Biochemist: What surface does this antibody Fv cover on the Exiguobacterium HepT family RNase toxin?

Target: MDNAVLHKIKTIENALRRIQDVYADAPNLLKDYTKLDSIIMNIQRACEASIDLSMYLVRTHKLGIPKSRRDGFRLLEEAHLIDVSLAISLINMIEFCRIAIHDDQAIDLNNLRKIINHQLEDFLTFILIVVQSDI

Starting Fv: VH: EVQLVESGGGLVQPGGSLRLSCAASGFSLKNYPISWVRQAPGKGLEWVSVILPRDRTGYADSVKGRFTISRHNSKNTLYLQMNSLRAEDTAVYYCARHVPAQEVWGQGTTVTVSS VL: DIVMTQSPSFLSASVGDRVTITCRASQGFESFLAWYQQKPGKAPKLLIYAHFYLASGVPSRFSGSGSGTEFTLTISSLQPEDFATYYCQQLSNGPKYTFGQGTKLEIK

Backbone model:
Amino acid sequence: MDNAVLHKIKTIENALRRIQDVYADAPNLLKDYTKLDSIIMNIQRACEASIDLSMYLVRTHKLGIPKSRRDGFRLLEEAHLIDVSLAISLINMIEFCRIAIHDDQAIDLNNLRKIINHQLEDFLTFILIVVQSDI
Amino acid sequence: EVQLVESGGGLVQPGGSLRLSCAASGFSLKNYPISWVRQAPGKGLEWVSVILPRDRTGYADSVKGRFTISRHNSKNTLYLQMNSLRAEDTAVYYCARHVPAQEVWGQGTTVTVSS
Amino acid sequence: DIVMTQSPSFLSASVGDRVTITCRASQGFESFLAWYQQKPGKAPKLLIYAHFYLASGVPSRFSGSGSGTEFTLTISSLQPEDFATYYCQQLSNGPKYTFGQGTKLEIK
């Protein structure tokens, strides 16, 4: 396995572990802005590493020229490397982070709880696909 | 609901052939790693074969050259073609979908290789 | 191929006990060790995925730990329904996904 690919996988794993640790210590996220910011930043780290891994797969499988950094997930789905629901989940989390970090808007806490409780495992599914496809 | 259902097991003589099927519902087989796993009577689990997205395959050394995994996308069905069967191939055969947190196993189909 | 070796192969324990089952890999691998529970006549049930994460519906008395080549499954307080055979499986070194030989947990 390429060391750059391995580093991105570890980034995702470490980010997910950190989110779980912080969330377990903060049953009321609304009242602890430091912990909330930590969770969001770690979702962002996982998202950025996932984008990088998607571009790696697009390049190594020669799946075409992506129209943007996020377009890699579409190319992977068209090539049947990921299914449509996984692609949508990853893009949703990327968009959540873009709004939460860049737009200085109130964080959608219902969507954040949904991500933490139901969507973080999709990063692990994506890593499995990367590991299997690198061979 | 996501389900896998195996079929095609039975009694066969050594040197014979048998084709196992695994019918999937609730998801598309082509997008996921799907394995055959077997368990001989009184023994542990043994991974047998996998098919990955875009049809890359893998086999345990004990079955390589004798078994062939394949799938039929429009039927959403996985197959295991077993040739040159031996007594040690006697087992319950499971198919399994490998998704972290969401693995799915069938109930198994029994293959008996005996004179 | 990565060989997975479980210890112990057999364990006798009482309800309420804390038990630990170890799985060792012949070489290090990335990311995906799973733990399964199997009862007689049934397909295996996923307990732990990706080393540490509980599968949905699995009681919190189950936990996974470890890294590199050594991994453990811990049951903090055994319940009557926990007497079963337990397997580890590596899912990282595709396309070969090897199992440990199993650990049978019986009532003392």

Structural biologist: Mainly a helix bearing Leu124, Ile127, Leu128 and Gln132, flanked by the helix around Glu13 and the loop around His80. Every structure and binding effect here is computed, not measured. Numbering is sequential along each chain, rather than by an antibody scheme, and residues without a heavy-chain or light-chain label are the target's.

Biochemist: Heavy-chain Leu52 rests on Gln132, while heavy-chain Arg54 touches Leu81 and hydrogen-bonds to Ala79's backbone. Should heavy-chain L52W/R54A go into affinity maturation?

Structural biologist: No, predicted binding falls sharply. No reliable pose emerges; added bulk or the lost arginine contacts could be responsible.

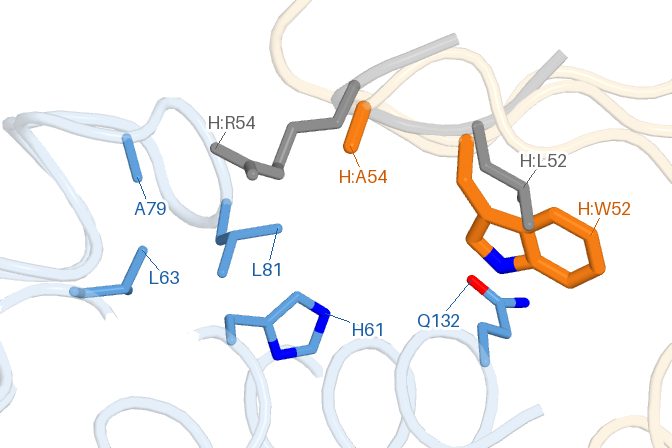
Heavy-chain L52W/R54A near Ala79, Leu81 and Gln132, with old side chains gray, new ones orange and target residues blue. Throughout, dashed lines are the polar contacts of just the one model drawn; the description keeps to bonds found in a majority of the models.

Biochemist: Heavy-chain Pro53 grazes His80 and Leu81; light-chain Tyr53 lies against Gln20 and Leu124. Does heavy-chain P53R with light-chain Y53L enhance affinity?

Structural biologist: No, predicted affinity is greatly diminished, and the pose is uncertain. Losing either loop rigidity or aromatic packing might explain it.

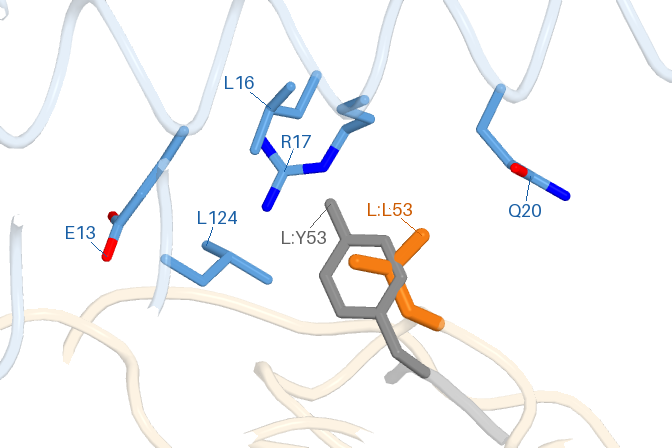
Light-chain Y53L near Gln20 and Leu124.

Biochemist: Heavy-chain Pro33 brushes Gln132; light-chain Phe32 covers Leu124, Ile127 and Leu128. Would you expect heavy-chain P33A with light-chain F32W to help?

Structural biologist: No, I expect them to hinder engagement severely. Without a dependable pose, I can only suggest that tryptophan crowds the patch or alanine loosens its loop.

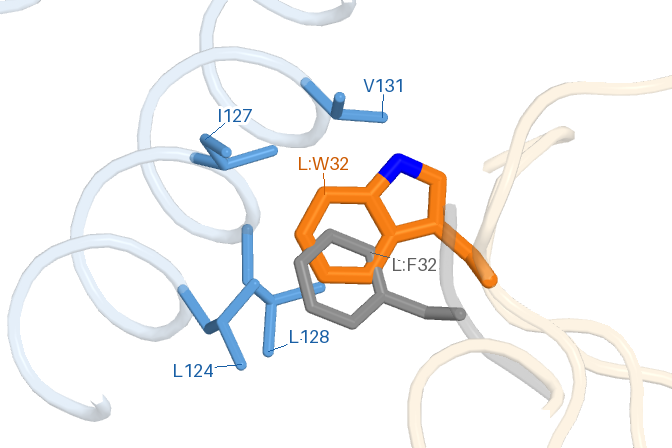
Light-chain F32W near Leu124, Ile127 and Leu128.

Biochemist: Back to light-chain Tyr53, on Gln20 and Leu124. How does Y53W stack up against the starting design?

Structural biologist: Ahead in predicted binding, so it becomes the baseline. Tryptophan keeps both contacts and reaches Leu120, probably burying more hydrophobic surface. Light-chain His51 gains a hydrogen bond to Arg17, while heavy-chain Gln102 loses one to Glu121.

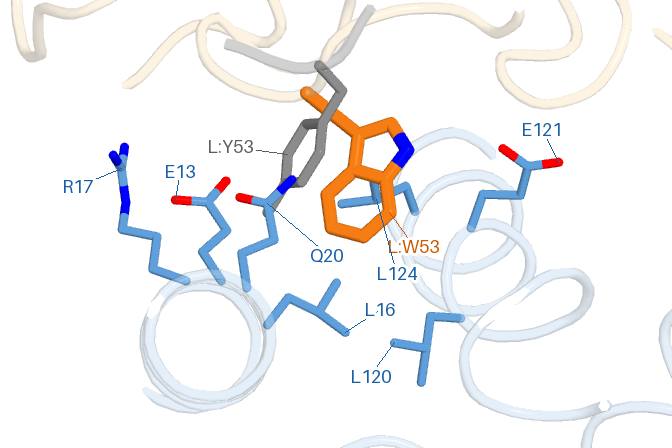
Light-chain Y53W near Gln20, Leu120 and Leu124.

Biochemist: Light-chain Ala50 touches Leu124. Does A50D render the binder less effective?

Structural biologist: Yes, far less in the prediction, with no trustworthy pose. Burying a carboxylate against leucine probably costs hydration without supplying a polar partner.

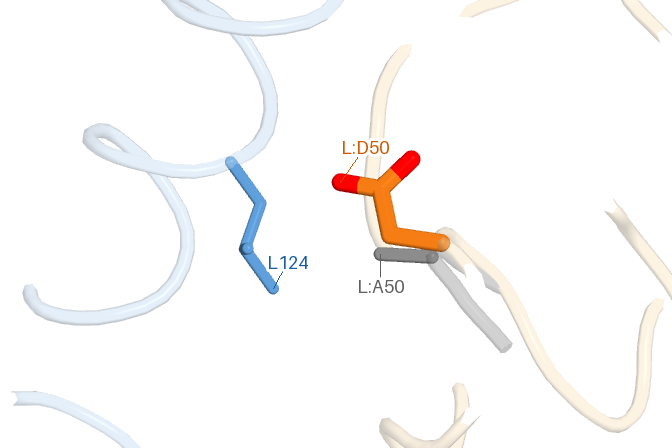
Light-chain A50D near Leu124, overlaid on the earlier design's pose.

Biochemist: Heavy-chain Asn31 contacts Asp83; light-chain Ala55 has no consistent partner. Gain, loss or no change from heavy-chain N31S with light-chain A55Q?

Structural biologist: A predicted gain, and both join the baseline. Serine stays on Asp83 and glutamine skims Glu121. Contacts with Thr125, Val131 and Gln132 appear elsewhere, suggesting better seating, though neither edit can claim sole credit.

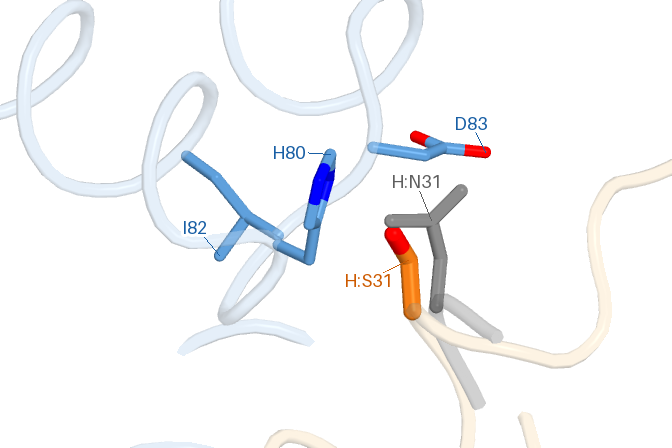
Heavy-chain N31S near His80, Ile82 and Asp83.

Biochemist: Light-chain Pro95 just reaches Gln132. Should P95D go forward?

Structural biologist: No, it is predicted to undermine binding. Aspartate finds no lasting contact, and light-chain Leu91 loses its backbone hydrogen bond to Gln132. Proline may hold this loop in shape.

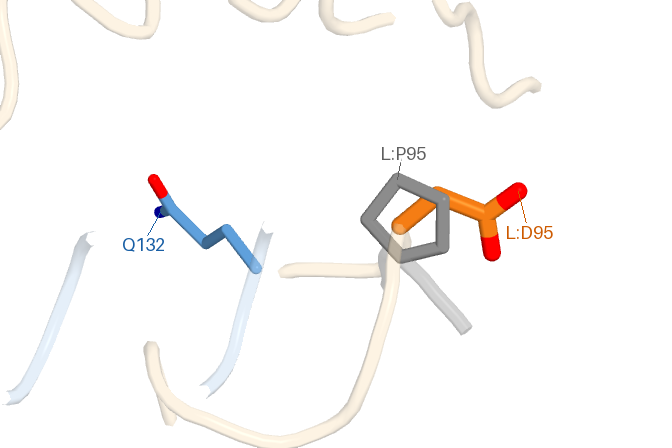
Light-chain P95D near Gln132.

Biochemist: Heavy-chain Ser31 meets Asp83, and heavy-chain Pro100 sits on Leu124 and Thr125. Does heavy-chain S31K/P100T improve affinity over the baseline?

Structural biologist: No, modelled affinity is much diminished. Lysine still meets Asp83, but threonine disengages, and other heavy-chain contacts with His80, Leu81 and Asp83 disappear. Either edit might unseat that chain.

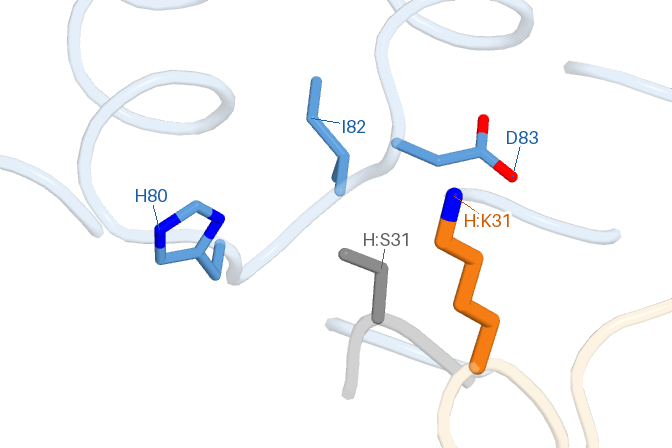
Heavy-chain S31K near His80, Ile82 and Asp83.

Biochemist: Light-chain Tyr49, in the framework, leans on Leu124. Would you expect Y49I to help?

Structural biologist: No, predicted engagement seems unaffected, so the baseline stays. Isoleucine hardly reaches Leu124, suggesting this particular contact contributes little.

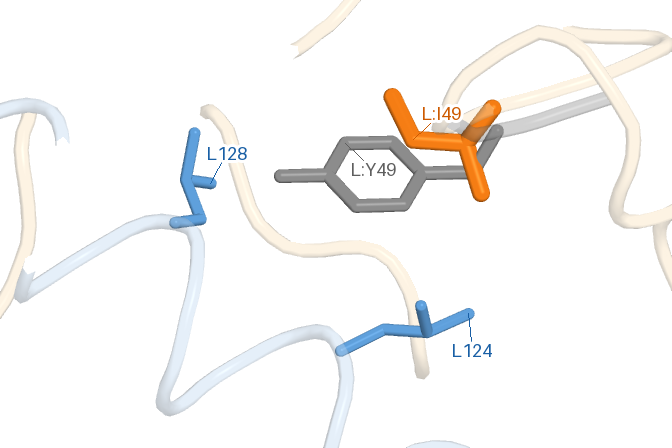
Light-chain Y49I near Leu124 and Leu128.

Biochemist: Heavy-chain Lys30 touches His80; light-chain Glu30 currently touches Met1. How does heavy-chain K30R with light-chain E30Y compare with the baseline?

Structural biologist: Ahead on computed binding, and both are kept. Arginine remains on His80. Tyrosine spreads across Leu6, Ile9, Lys10, Glu13, Ile127 and Val131, hydrogen-bonding to Glu13. A neutral ring plausibly suits this greasy groove with its acidic edge, although the edits aren't separated.

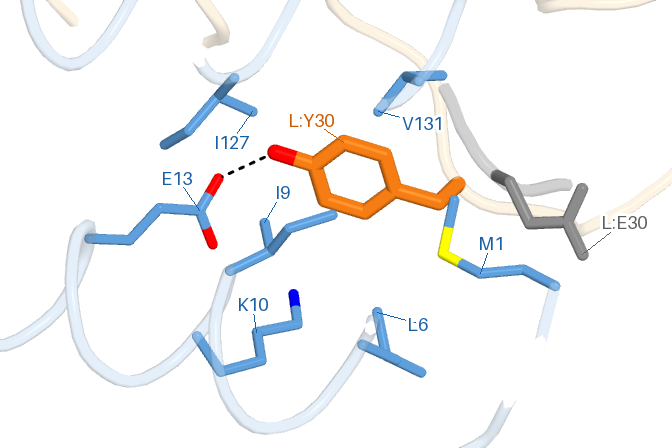
Light-chain E30Y near Leu6, Ile9, Glu13 and Val131.

Biochemist: Heavy-chain Pro100 contacts Leu124 and Thr125, and light-chain Tyr49 shares Leu124. Does heavy-chain P100L with light-chain Y49W make the binder less effective?

Structural biologist: Yes, less effective as modelled. Leucine meets Glu121 and Leu124 but leaves Thr125; tryptophan meets Leu124 and Leu128. Two enlarged side chains may compete for room.

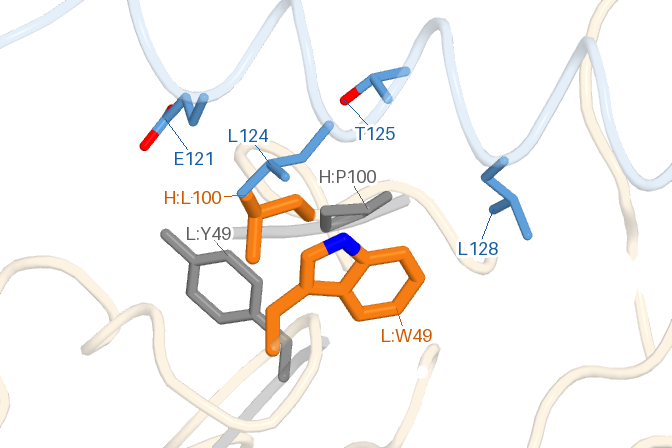
Heavy-chain P100L and light-chain Y49W near Glu121, Leu124, Thr125 and Leu128.

Biochemist: Heavy-chain Ser31 now hydrogen-bonds to His80's backbone besides touching Asp83. Gain, loss or no change from S31L?

Structural biologist: A predicted loss. Leucine touches both residues without that bond, and neighbouring contacts with Leu81 vanish. This spot seems to prefer something small and polar.

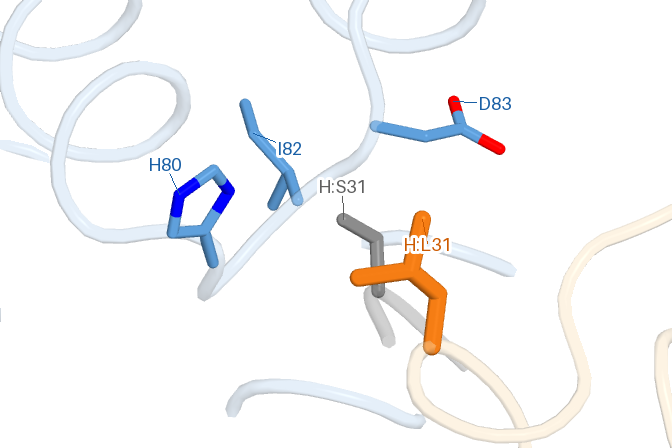
Heavy-chain S31L near His80, Ile82 and Asp83.

Biochemist: Heavy-chain Ser31 and heavy-chain Arg56 hydrogen-bond to the backbones of His80 and Gln132, respectively. Should heavy-chain S31K/R56S be adopted?

Structural biologist: No, it badly undermines predicted binding and leaves the pose unresolved. Both bonds may be lost, but I can't apportion the damage.

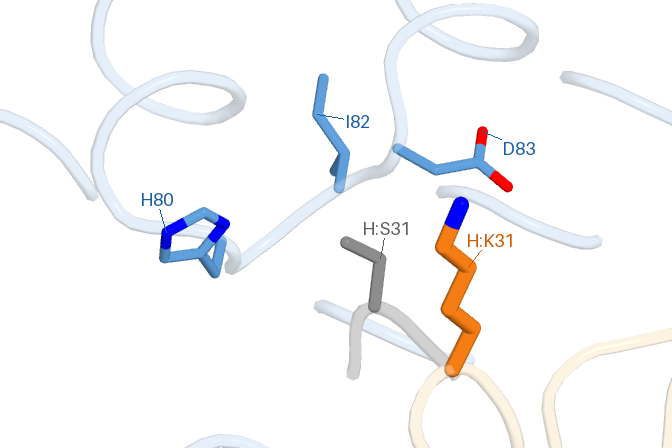
Heavy-chain S31K near His80, Ile82 and Asp83.

Biochemist: Heavy-chain Ser28 lacks a stable contact, and heavy-chain Arg54 rests on Leu81. Does heavy-chain S28D/R54L show enhanced affinity?

Structural biologist: No, predicted affinity is comparable, so neither is kept. Aspartate grazes His80, while leucine touches His61 and Leu81, perhaps standing in for arginine's hydrocarbon stem.

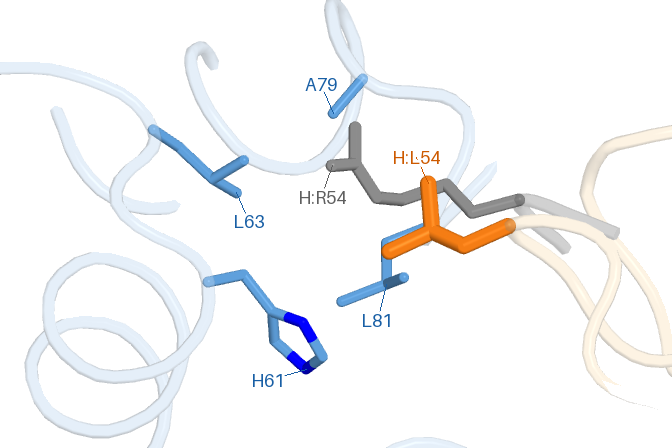
Heavy-chain R54L near His61 and Leu81.

Biochemist: Heavy-chain Pro100 covers Leu124 and Thr125; light-chain Tyr30 fills the groove beside Glu13. Would you expect heavy-chain P100A with light-chain Y30E to help?

Structural biologist: No, they are expected to hinder engagement. Alanine retains only Leu124. Glutamate touches Leu6 and forms a salt bridge with Lys10, but gives up most of the ring's packing. Either loss could matter.

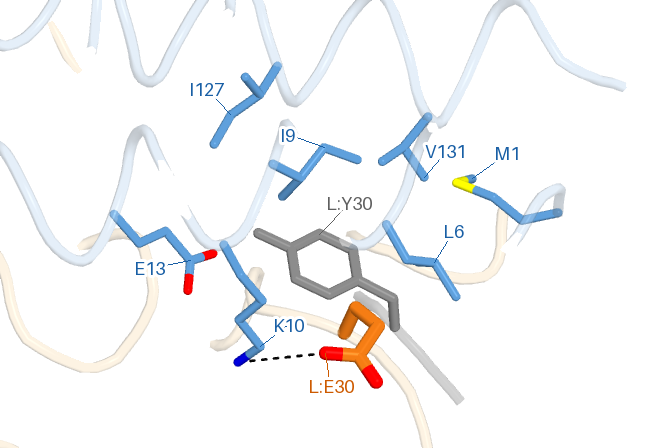
Light-chain Y30E near Leu6, Lys10 and Glu13.

Biochemist: Heavy-chain Ser31 engages His80 and Asp83; light-chain Phe32 spans Leu124, Ile127 and Leu128. How does heavy-chain S31A with light-chain F32L stack up?

Structural biologist: Behind the baseline in predicted binding. Alanine touches Ile82 and Asp83 without bonding to His80, and leucine misses Leu124. The missing hydroxyl, the missing ring or both may be responsible.

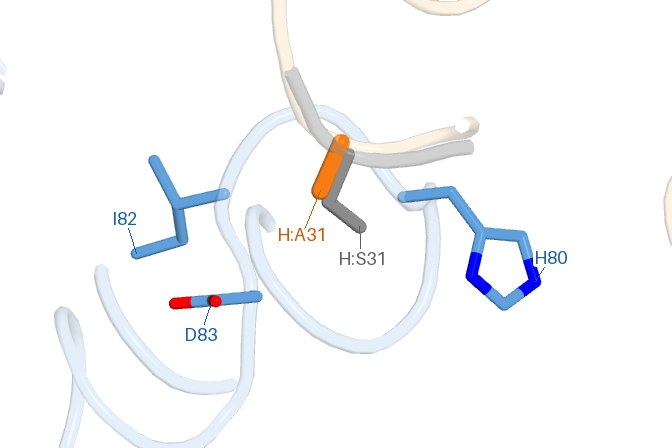
Heavy-chain S31A near His80, Ile82 and Asp83.

Biochemist: Heavy-chain Leu52 and light-chain Asn93 both touch Gln132, and the asparagine hydrogen-bonds to Val131's backbone. Does heavy-chain L52I with light-chain N93S render the binder less effective?

Structural biologist: No, it is predicted to be about equally effective, and the baseline stands. Isoleucine keeps Gln132, while serine merely rests against Val131, so that hydrogen bond may be dispensable.

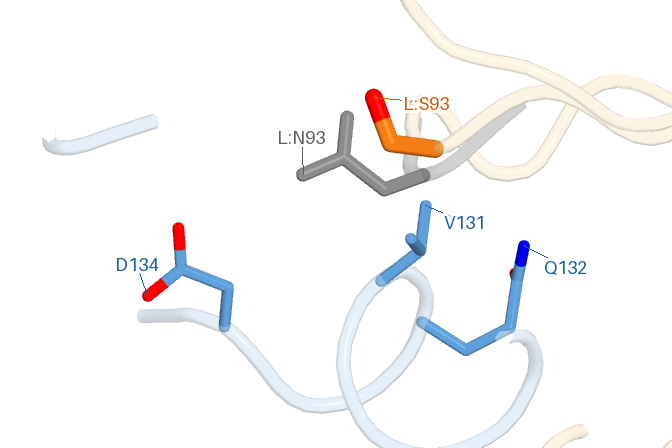
Light-chain N93S near Val131, Gln132 and Asp134.

Biochemist: Which design comes out best overall?

Structural biologist: The one carrying heavy-chain K30R/N31S and light-chain E30Y/Y53W/A55Q. It is predicted to bind far better than the start, with a confidently modelled interface.

Final Fv: VH: EVQLVESGGGLVQPGGSLRLSCAASGFSLRSYPISWVRQAPGKGLEWVSVILPRDRTGYADSVKGRFTISRHNSKNTLYLQMNSLRAEDTAVYYCARHVPAQEVWGQGTTVTVSS VL: DIVMTQSPSFLSASVGDRVTITCRASQGFYSFLAWYQQKPGKAPKLLIYAHFWLQSGVPSRFSGSGSGTEFTLTISSLQPEDFATYYCQQLSNGPKYTFGQGTKLEIK

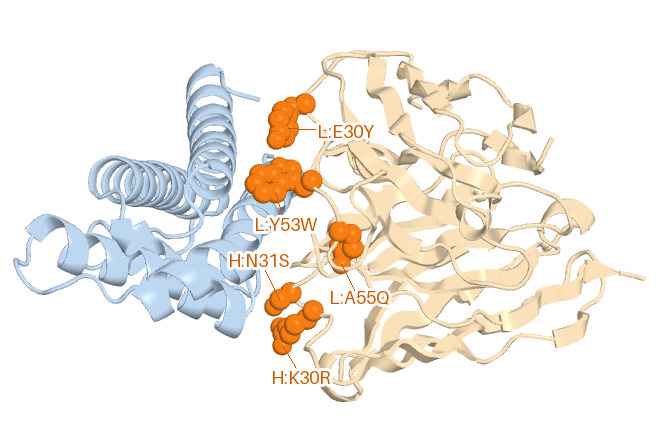
The final complex, with the target pale blue, the binder pale orange and side chains that differ from the start as orange spheres.

Biochemist: So what does this target want from a binder?

Structural biologist: The predictions favor aromatic rings across its helices: light-chain Trp53 on Leu16, Gln20 and Leu124, light-chain Phe32 on Leu124, Ile127 and Leu128, and light-chain Tyr30 bonding to Glu13. Of these, only the tryptophan is supported by an isolated edit. They also favor small, polar heavy-chain Ser31 against the His80 loop, and keeping light-chain Pro95 and probably heavy-chain Pro100. They disfavor aspartate at light-chain 50, beside Leu124, and long side chains at heavy-chain 31.